Interviewer: The binder covers a mixed surface on the target: an acidic patch made by helix and loop residues, beside a more apolar strand edge with exposed backbone. The target is an oxidoreductase molybdopterin-binding domain-containing protein from Thermoplasmata, and the binder is a nanobody. Here are the starting sequences, numbered sequentially along each chain rather than by an antibody scheme.

Target: MNKKEAIVSAVAFFLLATGITSNAYLHLRHIEKGDYISIGNEKVYIDDIFETCGIMTFEVNEKGVMKNYTGALLSDIINMSHIENPQEHKYVIIASDGYQKTVEWKDMMNGIITEEKRIIFPNLPRAFWIRDVIKIEVM
Starting binder: EVQLQASGGGLVQAGGSLRLSCAASRSLFDLRYIGWYRQAPGKQRELVASINKVGRTAYPDSVKGRFAISRDNAENTVYLQMNSLKPEDTAVYYCNTMDRKKREFWGQGTQVTVSS

Folding the sequences together gives this model.
């Protein structure tokens, strides 16, 4: 076997393997990090939310059908984000299409976010149950 | 795959206590959260307690102050302590978990009957 050809082949294989491995790693890491929402300037990942926040289920009547929504407590999510004096703020819930609603801390205490990034406020009208949430601004 | 084994149900008089156990076939550190649910005849299944990976607990108002969930990581077991039991707590109780791949697993139920 030609030593020069073997060396070139080994280098090419190594470069290909590291390139494939790096791309696979970044793709898998992106999948595992998954969805997030922004709280102010901080990214808060849905997986971390469900591992660290309290999980609750609300039963609601939806057009005559009782449905259960399970999600993480919004008050716990705000506490993860290190917002000082959370009770003194208002919160703007913003969807991917720009739709938004402003709520108070008492509403955050009674609300959840589902794994699909829908916020459920059982004590507010359905217009506040925002889908595809991307951001919560703190006022 | 996670197997869950719920146990500890039975018949108890109102005002009494029971402790349910949910033994997991894998380390609790591999699980995102564990929940206890109950289902009475003719009703939908409802969550009565949850505990997540870091030990944060949550309860609906119907059982808050009476039920306590805890975990034993060394034994891969989650407990539900039920105190001040009422006839409306009569149900089949189930434990449930989700792994990091978002796969949901349910244990078989254990019957809790509270007599007046």
């Amino acid at each position: 076997m030609n030593k020069k050809e073997a060396i070139v082949s080994a280098v090419a294989f190594f470069l290909l393997a590291t390139g494939i491995t790096s791309n696979a790693y970044l793709h898998l890491r992106h999948i595992e990090k998954g969805d997030y929402i922004s709280i102010g300037n901080e990214k808060v990942y849905i997986d971390d939310i469900f591992e660290t926040c309290g999980i609750m289920t609300f039963e609601v009547n939806e057009k005559g059908v009782m449905k259960n929504y399970t999600g993480a407590l919004l008050s716990d999510i705000i506490n993860m984000s290190h917002i000082e004096n959370p009770q003194e703020h208002k919160y703007v819930i913003i969807a991917s299409d720009g739709y938004q609603k402003t709520v108070e801390w008492k509403d955050m205490m009674n609300g959840i976010i589902t794994e699909e990034k829908r916020i459920i406020f059982p004590n507010l009208p359905r217009a506040f149950w925002i889908r595809d949430v991307i951001k919560i601004e703190v006022m | 795959e996670v197997q869950l084994q719920a146990s500890g149900g039975g018949l108890v008089q109102a005002g009494g206590s029971l402790r349910l156990s949910c033994a997991a076939s894998r380390s609790l550190f591999d699980l995102r959260y564990i929940g206890w649910y109950r289902q009475a005849p003719g009703k939908q299944r409802e969550l009565v307690a949850s505990i997540n990976k870091v030990g944060r607990t949550a309860y609906p108002d119907s059982v808050k102050g009476r039920f306590a969930i805890s975990r034993d990581n060394a034994e891969n077991t989650v407990y539900l302590q039920m105190n001040s039991l009422k006839p409306e707590d009569t149900a089949v109780y189930y434990c449930n978990t989700m792994d990091r791949k978002k796969r949901e697993f349910w244990g078989q139920g254990t019957q809790v009957t509270v007599s007046s």

Which contacts matter at the outset?

Designer: First, a caution: the structures and the verdicts here all come from computation, and no binding has been measured. In the starting model, binder Arg32 and Lys102 face the acidic patch: Arg32 forms salt bridges with target Asp47 and Glu115, and Lys102 forms one with Glu115. Binder Arg56 pairs with target Asp76. Binder Asn52 and Ser50 hydrogen-bond to target backbone, while Leu47 and Ala58 lie against target Met56. Each candidate is compared with the parent sequence, meaning the best design so far.

Interviewer: The first candidate is N52Y/R56G/Y59N, all in CDR2. How does it compare?

Designer: It is predicted to destabilize the complex by a large margin, so the parent sequence stays. In the parent, Asn52 hydrogen-bonds to the backbone of target Glu51, Thr52 and Cys53, Arg56 holds its salt bridge with Asp76, and Tyr59 only grazes Met56. The variant yields no reliable model, so its new contacts can't be read. Glycine has no charge to offer Asp76, which may contribute, but the three substitutions can't be separated.

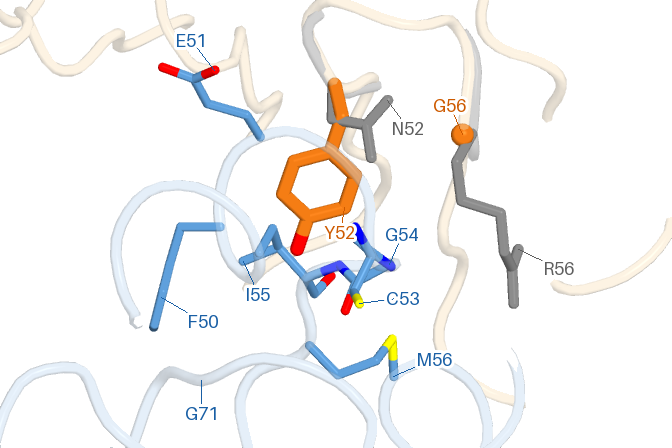
N52Y/R56G laid onto the earlier design's pose, old side chains gray and new ones orange, near target residues (blue) including Phe50, Glu51, Cys53 and Met56. Each close-up shows one of several predicted models, with close polar atoms joined by dashes; the discussion ignores those that don't recur across predictions.

Interviewer: Next is R32K, one positive side chain for another in CDR1.

Designer: This one is predicted to bind more tightly, and Lys32 is carried forward. Lys32 keeps everything Arg32 has: contact with target Asp47 and Glu51, and salt bridges with Asp47 and Glu115. Elsewhere, binder Val54 gains a backbone pairing with Glu51, Ser50 touches Ile55, and Lys102 gains a salt bridge with Asp35 while losing its side-chain packing against Glu115. The retained charge suits the acidic patch, but the contacts don't show why lysine should do better than arginine.

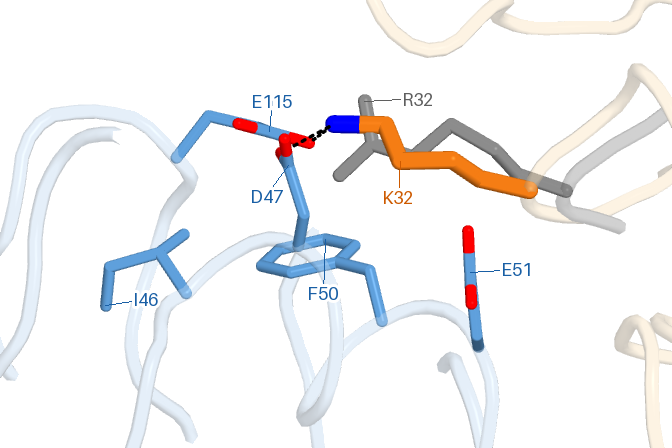
R32K beside target residues Ile46, Asp47, Phe50, Glu51 and Glu115.

Interviewer: What about N52A, which removes a polar side chain in CDR2?

Designer: The modelled interface improves, so Ala52 joins the parent sequence. Asn52 gives up its hydrogen bonds to the backbone of target Glu51, Thr52 and Cys53, and Ala52 keeps only a contact with Thr52. Lys32 now also reaches Phe50, and Gln44 hydrogen-bonds to Asn68, though Arg56 loses its contact with Gly54. One inference is that a small, apolar side chain fits here without needing polar partners.

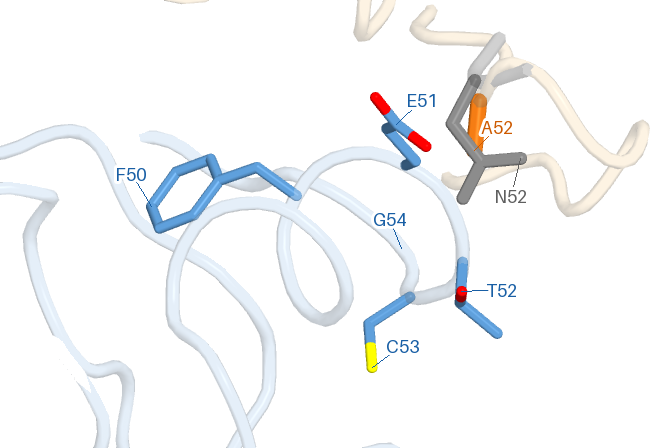
N52A near target residues Phe50, Glu51, Thr52, Cys53 and Gly54.

Interviewer: K102Y puts an aromatic ring in CDR3 where there is a lysine. The outcome?

Designer: A plain predicted loss, and Lys102 stays. The lysine has a salt bridge with target Asp35, a hydrogen bond to the backbone of Glu115 and packing against Glu115. Tyr102 instead hydrogen-bonds to Asp47 and lies against Phe50 and Glu115. Lys32 shifts too, gaining a salt bridge with Glu51 but losing the one with Glu115. The likely reason is that tyrosine brings no positive charge to an acidic patch.

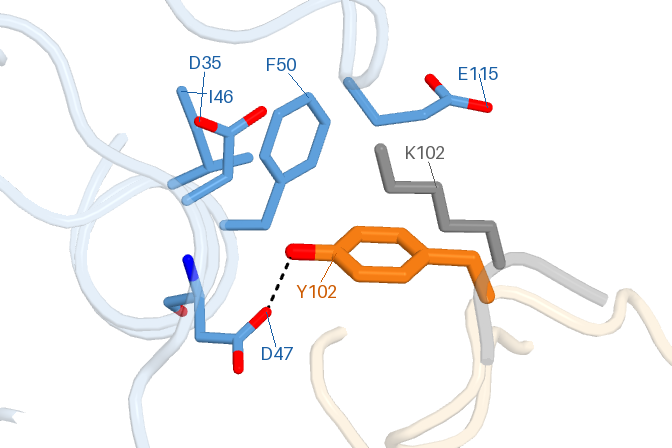
K102Y with target residues Asp35, Ile46, Asp47, Phe50 and Glu115.

Interviewer: Now S50N, a larger polar side chain in CDR2.

Designer: It is predicted to weaken binding greatly, and the parent sequence is unchanged. Ser50 both touches target Ile55 and hydrogen-bonds to its backbone. Asn50 keeps the touch but not the hydrogen bond, and Gln44 loses its bond to Asn68. Plausibly, the lost backbone bond matters here, since asparagine is polar but goes unsatisfied at this spot.

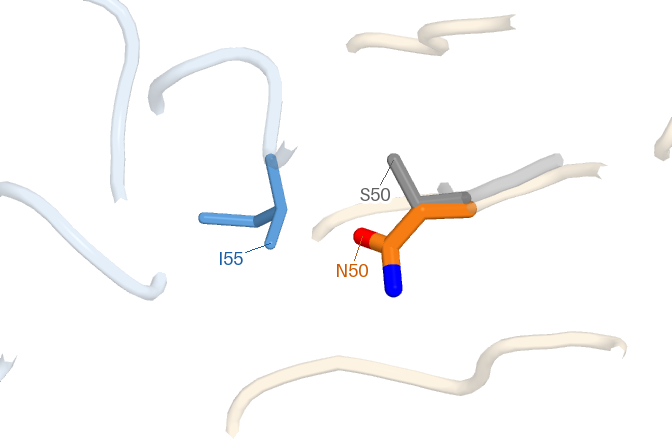
S50N beside target residue Ile55.

Interviewer: The following candidate, S50N/K102R, pairs that substitution with arginine in CDR3.

Designer: Again the complex is predicted to be strongly destabilized, and neither change is kept. Asn50 still lacks the hydrogen bond to the Ile55 backbone. Arg102 forms a salt bridge with target Asp47, but loses the one with Asp35 and both contacts with Glu115. S50N alone fares badly in this same parent, so it may account for much of the loss; the share due to K102R is unknown.

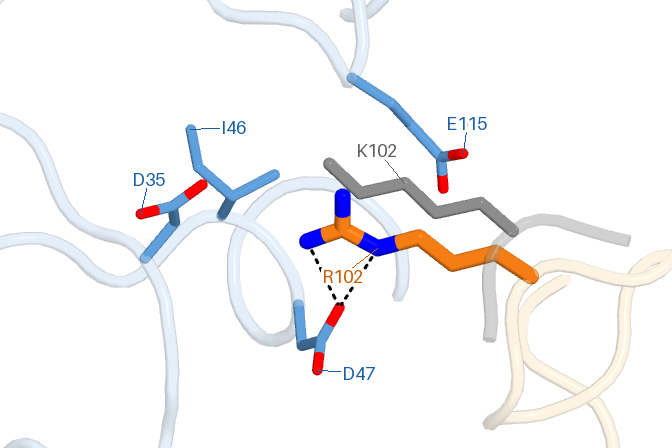
K102R near target residues Asp35, Ile46, Asp47 and Glu115.

Interviewer: K53S/A58N/M98F touches CDR2 twice and CDR3 once. Where does it land?

Designer: Far below the parent sequence, with a large predicted loss. In the parent, Lys53 pairs backbone to backbone with target Glu51 and also packs there, Ala58 sits against Gly54 and Met56, and Met98 contacts Glu115. The variant has no dependable model to show what replaces these. Asparagine is bulkier and more polar than the alanine beside Met56, a possible factor, but the three substitutions remain entangled.

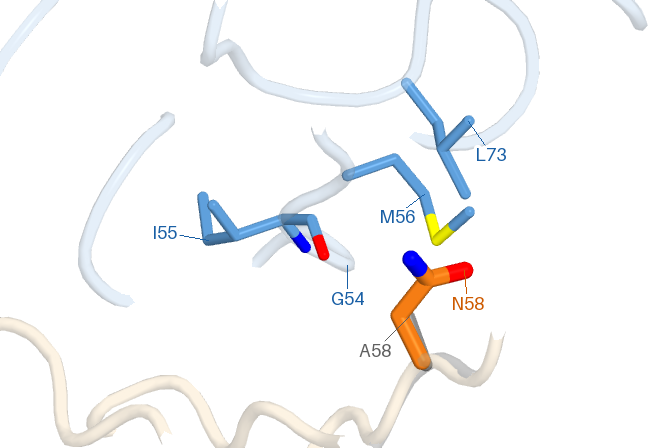
A58N laid onto the earlier design's pose, with target residues Gly54, Ile55, Met56 and Leu73.

Interviewer: I34T/Y59G changes one residue in CDR1 and one in CDR2. Does it matter?

Designer: It does: the pair is predicted to stabilize the complex, and both substitutions are carried forward. Yet residue 34 has no steady target contact before or after, and residue 59 makes only a marginal one with target Met56 in either form. Lys102 gains a salt bridge with Glu115, while Gln44 loses its bond to Asn68. These contacts don't clearly explain the gain, nor say which substitution brings it.

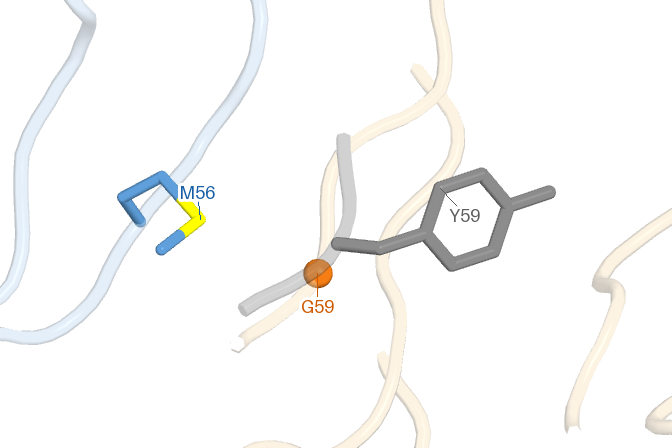
Y59G beside target residue Met56.

Interviewer: R100S shortens a charged CDR3 side chain to a small neutral one.

Designer: The modelled interface deteriorates sharply, so Arg100 remains. Arg100 has a salt bridge with target Glu51; Ser100 has no steady contact at all. Gln44 and Arg45 also lose hydrogen bonds, to the Met66 backbone and to Asn68. The simplest inference is that serine, short and uncharged, can't replace the pairing with Glu51.

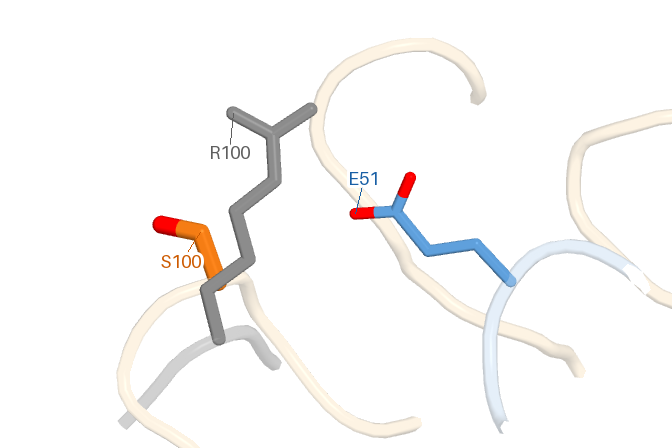
R100S beside target residue Glu51.

Interviewer: Next comes K32R/Y33F/K102R, which restores arginine at 32, removes a hydroxyl at 33 and changes 102.

Designer: Predicted to bind much more weakly; nothing is kept. Arg32 repeats the contacts of Lys32 with target Asp47, Phe50, Glu51 and Glu115, and Phe33 still lies against Phe50 and Ile55, as Tyr33 does. Arg102 keeps its packing against Glu115 but loses the salt bridge, and Arg45 loses a backbone bond to Asn68. That lost charge pairing may contribute, though the size of the drop isn't explained.

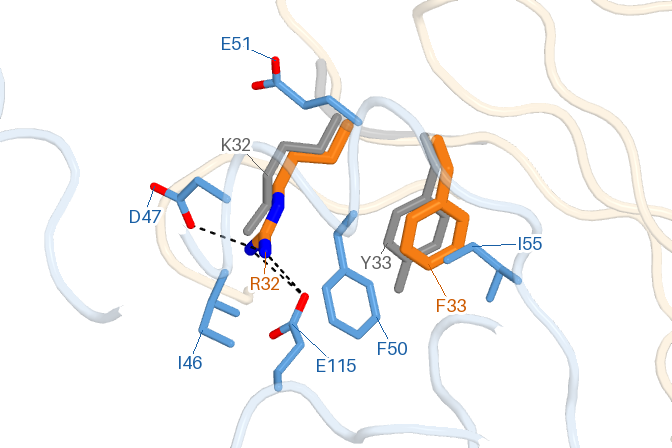
K32R/Y33F with target residues Ile46, Asp47, Phe50, Glu51, Ile55 and Glu115.

Interviewer: F29S/S50N/K102R brings back two substitutions already seen, plus one in CDR1. What happens?

Designer: A predicted gain, and all three enter the parent sequence. This time Asn50 both touches target Ile55 and hydrogen-bonds to its backbone. Arg102 forms salt bridges with Asp35 and Asp47 and bonds to the Glu115 backbone, where Lys102 pairs with Glu115 alone. Residue 29 has no steady contact in either form. Arginine's wider set of acidic partners may help. S50N/K102R failed to improve an earlier parent, but that one lacked I34T/Y59G as well as F29S, so what makes the difference is unresolved.

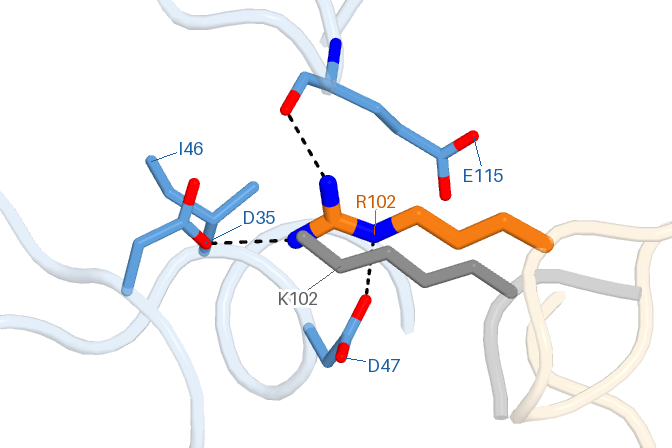
K102R near target residues Asp35, Ile46, Asp47 and Glu115.

Interviewer: R100Q keeps some length and polarity at position 100 but drops the charge.

Designer: That is predicted to diminish binding severely, and Arg100 stays. The parent's salt bridge with target Glu51 needs a positive charge, which glutamine lacks. No trustworthy model of the variant emerges, so that inference rests on the parent's contact, and it agrees with the result for R100S.

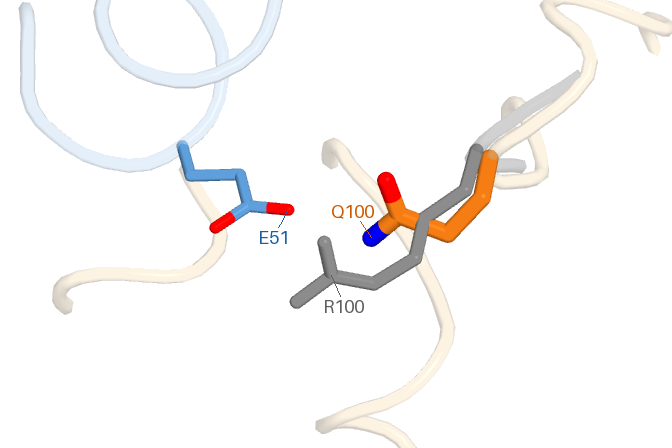
R100Q laid onto the earlier design's pose, beside target residue Glu51.

Interviewer: And K32R/Y33F/M98L?

Designer: A large predicted loss, so the parent sequence holds. Arg32 and Phe33 reproduce the contacts of Lys32 and Tyr33, and Leu98 brushes target Glu115 just as lightly as Met98. The recorded change is elsewhere: Arg102 loses its salt bridge with Asp35. That seems too little to explain the drop, and no single substitution can be blamed.

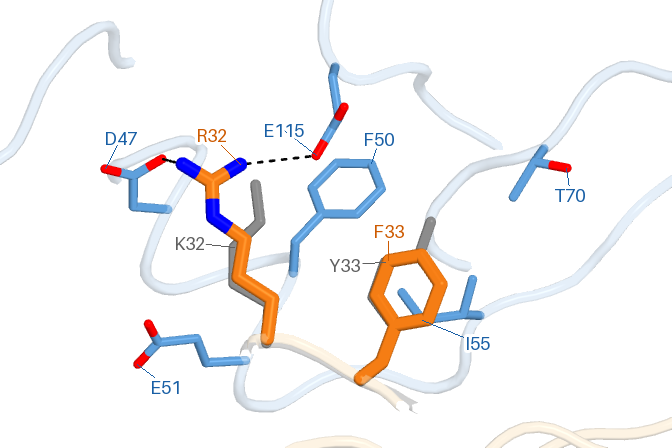
K32R/Y33F with target residues Asp47, Phe50, Glu51, Ile55, Thr70 and Glu115.

Interviewer: R56Q swaps a charged CDR2 side chain for a neutral polar one.

Designer: The complex is predicted to be much less stable, and Arg56 is retained. Arg56 has a salt bridge with target Asp76 and rests against Thr52 and Cys53. Gln56 keeps the Cys53 contact and makes a hydrogen bond to Asp76, but has no charge to pair with it. Arg102 also loses its salt bridge with Asp35. The likely lesson is that a neutral hydrogen bond doesn't make up for the charge pairing.

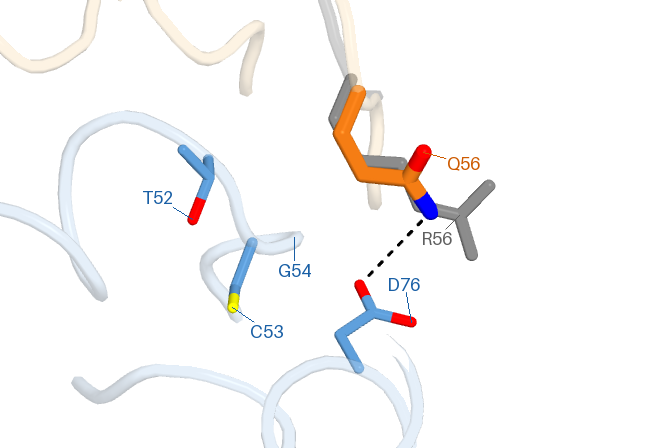
R56Q near target residues Thr52, Cys53, Gly54 and Asp76.

Interviewer: N50G/G59I/R100L alters two CDR2 positions and one in CDR3.

Designer: It falls far short of the parent sequence, with a heavy predicted loss. At stake are Asn50's hydrogen bond to the target Ile55 backbone and Arg100's salt bridge with Glu51; Gly59 barely reaches Met56. The new arrangement can't be modelled with confidence. Leucine can't form a salt bridge, consistent with the other losses at position 100, but the contributions aren't isolated.

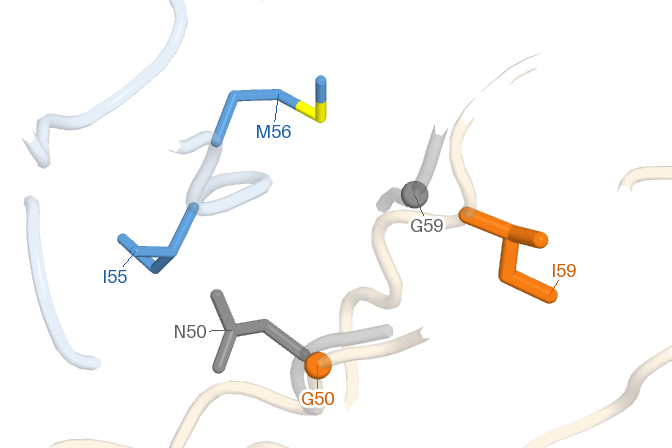
N50G/G59I laid onto the earlier design's pose, with target residues Ile55 and Met56.

Interviewer: K32S tests position 32 by itself with a small, neutral residue.

Designer: Binding is predicted to weaken markedly, and Lys32 stays. Lys32 contacts target Asp47, Phe50 and Glu51 and has salt bridges with Asp47 and Glu115. The serine variant gives no reliable pose, but serine is shorter and uncharged, so it probably can't serve the acidic patch in the same way.

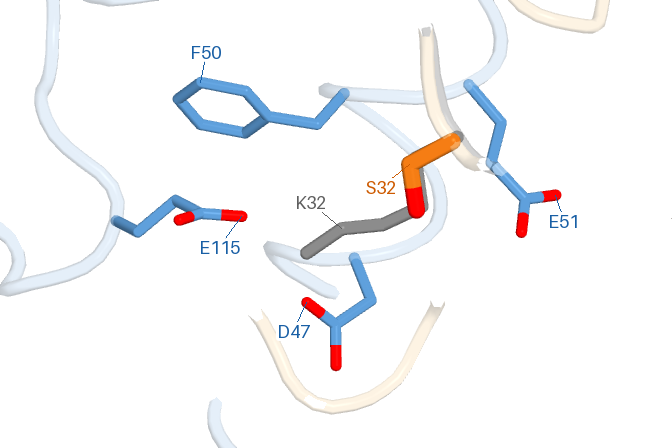
K32S laid onto the earlier design's pose, with target residues Asp47, Phe50, Glu51 and Glu115.

Interviewer: K32T/V54L/A58V mixes a loss of charge with two larger apolar side chains.

Designer: Another large predicted loss, with no change adopted. Thr32 still meets target Phe50 and Glu51 but has neither salt bridge. Leu54 keeps the backbone pairing with Glu51, yet loses Val54's packing against Glu51 and Thr52. Val58 keeps Ala58's contacts and adds Ile55. The missing charge at 32 is a reasonable suspect, in line with K32S, though the bundle doesn't prove it.

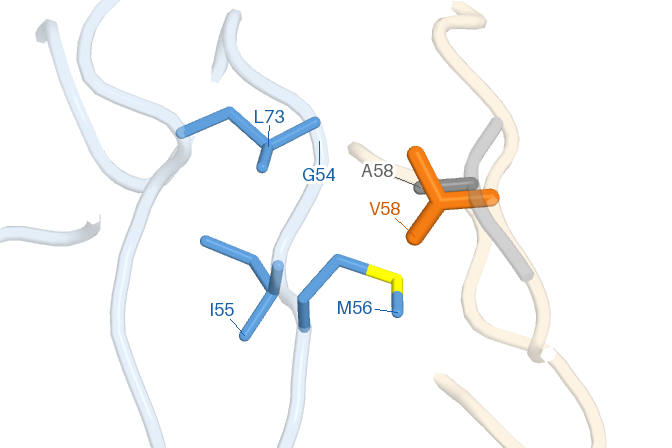
A58V near target residues Gly54, Ile55, Met56 and Leu73.

Interviewer: What of K32Y/R102S, which neutralizes two positions facing the acidic patch?

Designer: The predicted effect is strongly destabilizing, and the parent sequence stands. Lys32 and Arg102 together supply salt bridges to target Asp35, Asp47 and Glu115, and neither replacement carries a positive charge. With no confident model, their actual contacts are unknown. Losing both charges is the likeliest cause, but their separate effects can't be told apart.

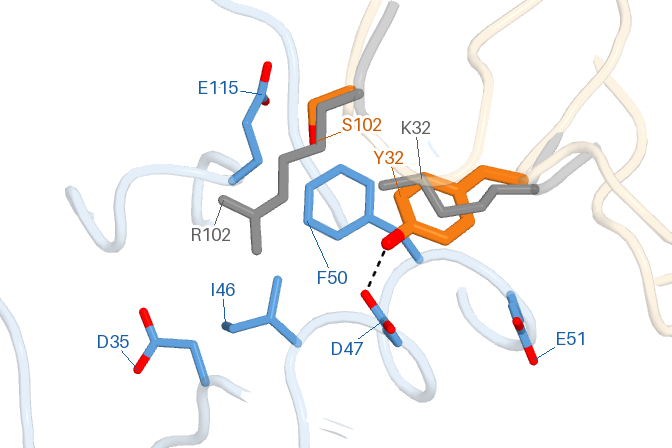
K32Y/R102S with target residues Asp35, Ile46, Asp47, Phe50, Glu51 and Glu115.

Interviewer: So which design ends up best overall?

Designer: The one accepted with F29S/S50N/K102R. Relative to the start it carries F29S/R32K/I34T/S50N/N52A/Y59G/K102R, and its predicted gain over the starting design is large.

Final binder: EVQLQASGGGLVQAGGSLRLSCAASRSLSDLKYTGWYRQAPGKQRELVANIAKVGRTAGPDSVKGRFAISRDNAENTVYLQMNSLKPEDTAVYYCNTMDRKRREFWGQGTQVTVSS

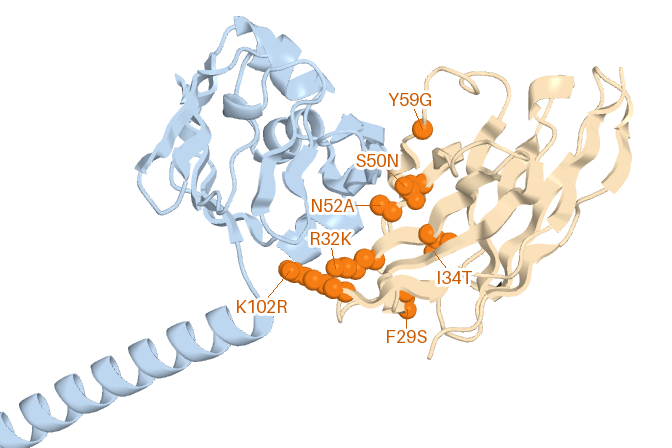
The whole final complex, target pale blue and binder pale orange, with the side chains that differ from the start as orange spheres.

Interviewer: What does this target want from a binder, then?

Designer: The predictions favor positive charge in several places. At binder position 100, arginine pairs with target Glu51, and serine or glutamine alone costs a great deal. At 56, arginine pairs with Asp76, and glutamine is a poor substitute. At 32, lysine serves Asp47 and Glu115; it improves on arginine when tested alone, and serine does badly. At 102, a positive side chain suits Asp35, Asp47 and Glu115, and tyrosine alone is worse. Arginine there appears in both gaining and losing combinations, so its advantage over lysine is unproven.

Elsewhere, small and apolar works at 52, where alanine alone brings a gain. Position 50 seems to want a polar side chain that reaches the Ile55 backbone; asparagine succeeds only in a later parent, alongside other substitutions. Keeping Tyr33, Lys53, Val54 and Ala58 is the cautious choice, since changes there are tested only in losing bundles.

What to avoid, on these predictions, is neutralizing the positive side chains that face the target's acidic residues. Matching contacts are no guarantee either: some candidates keep nearly all of them and still fall far behind.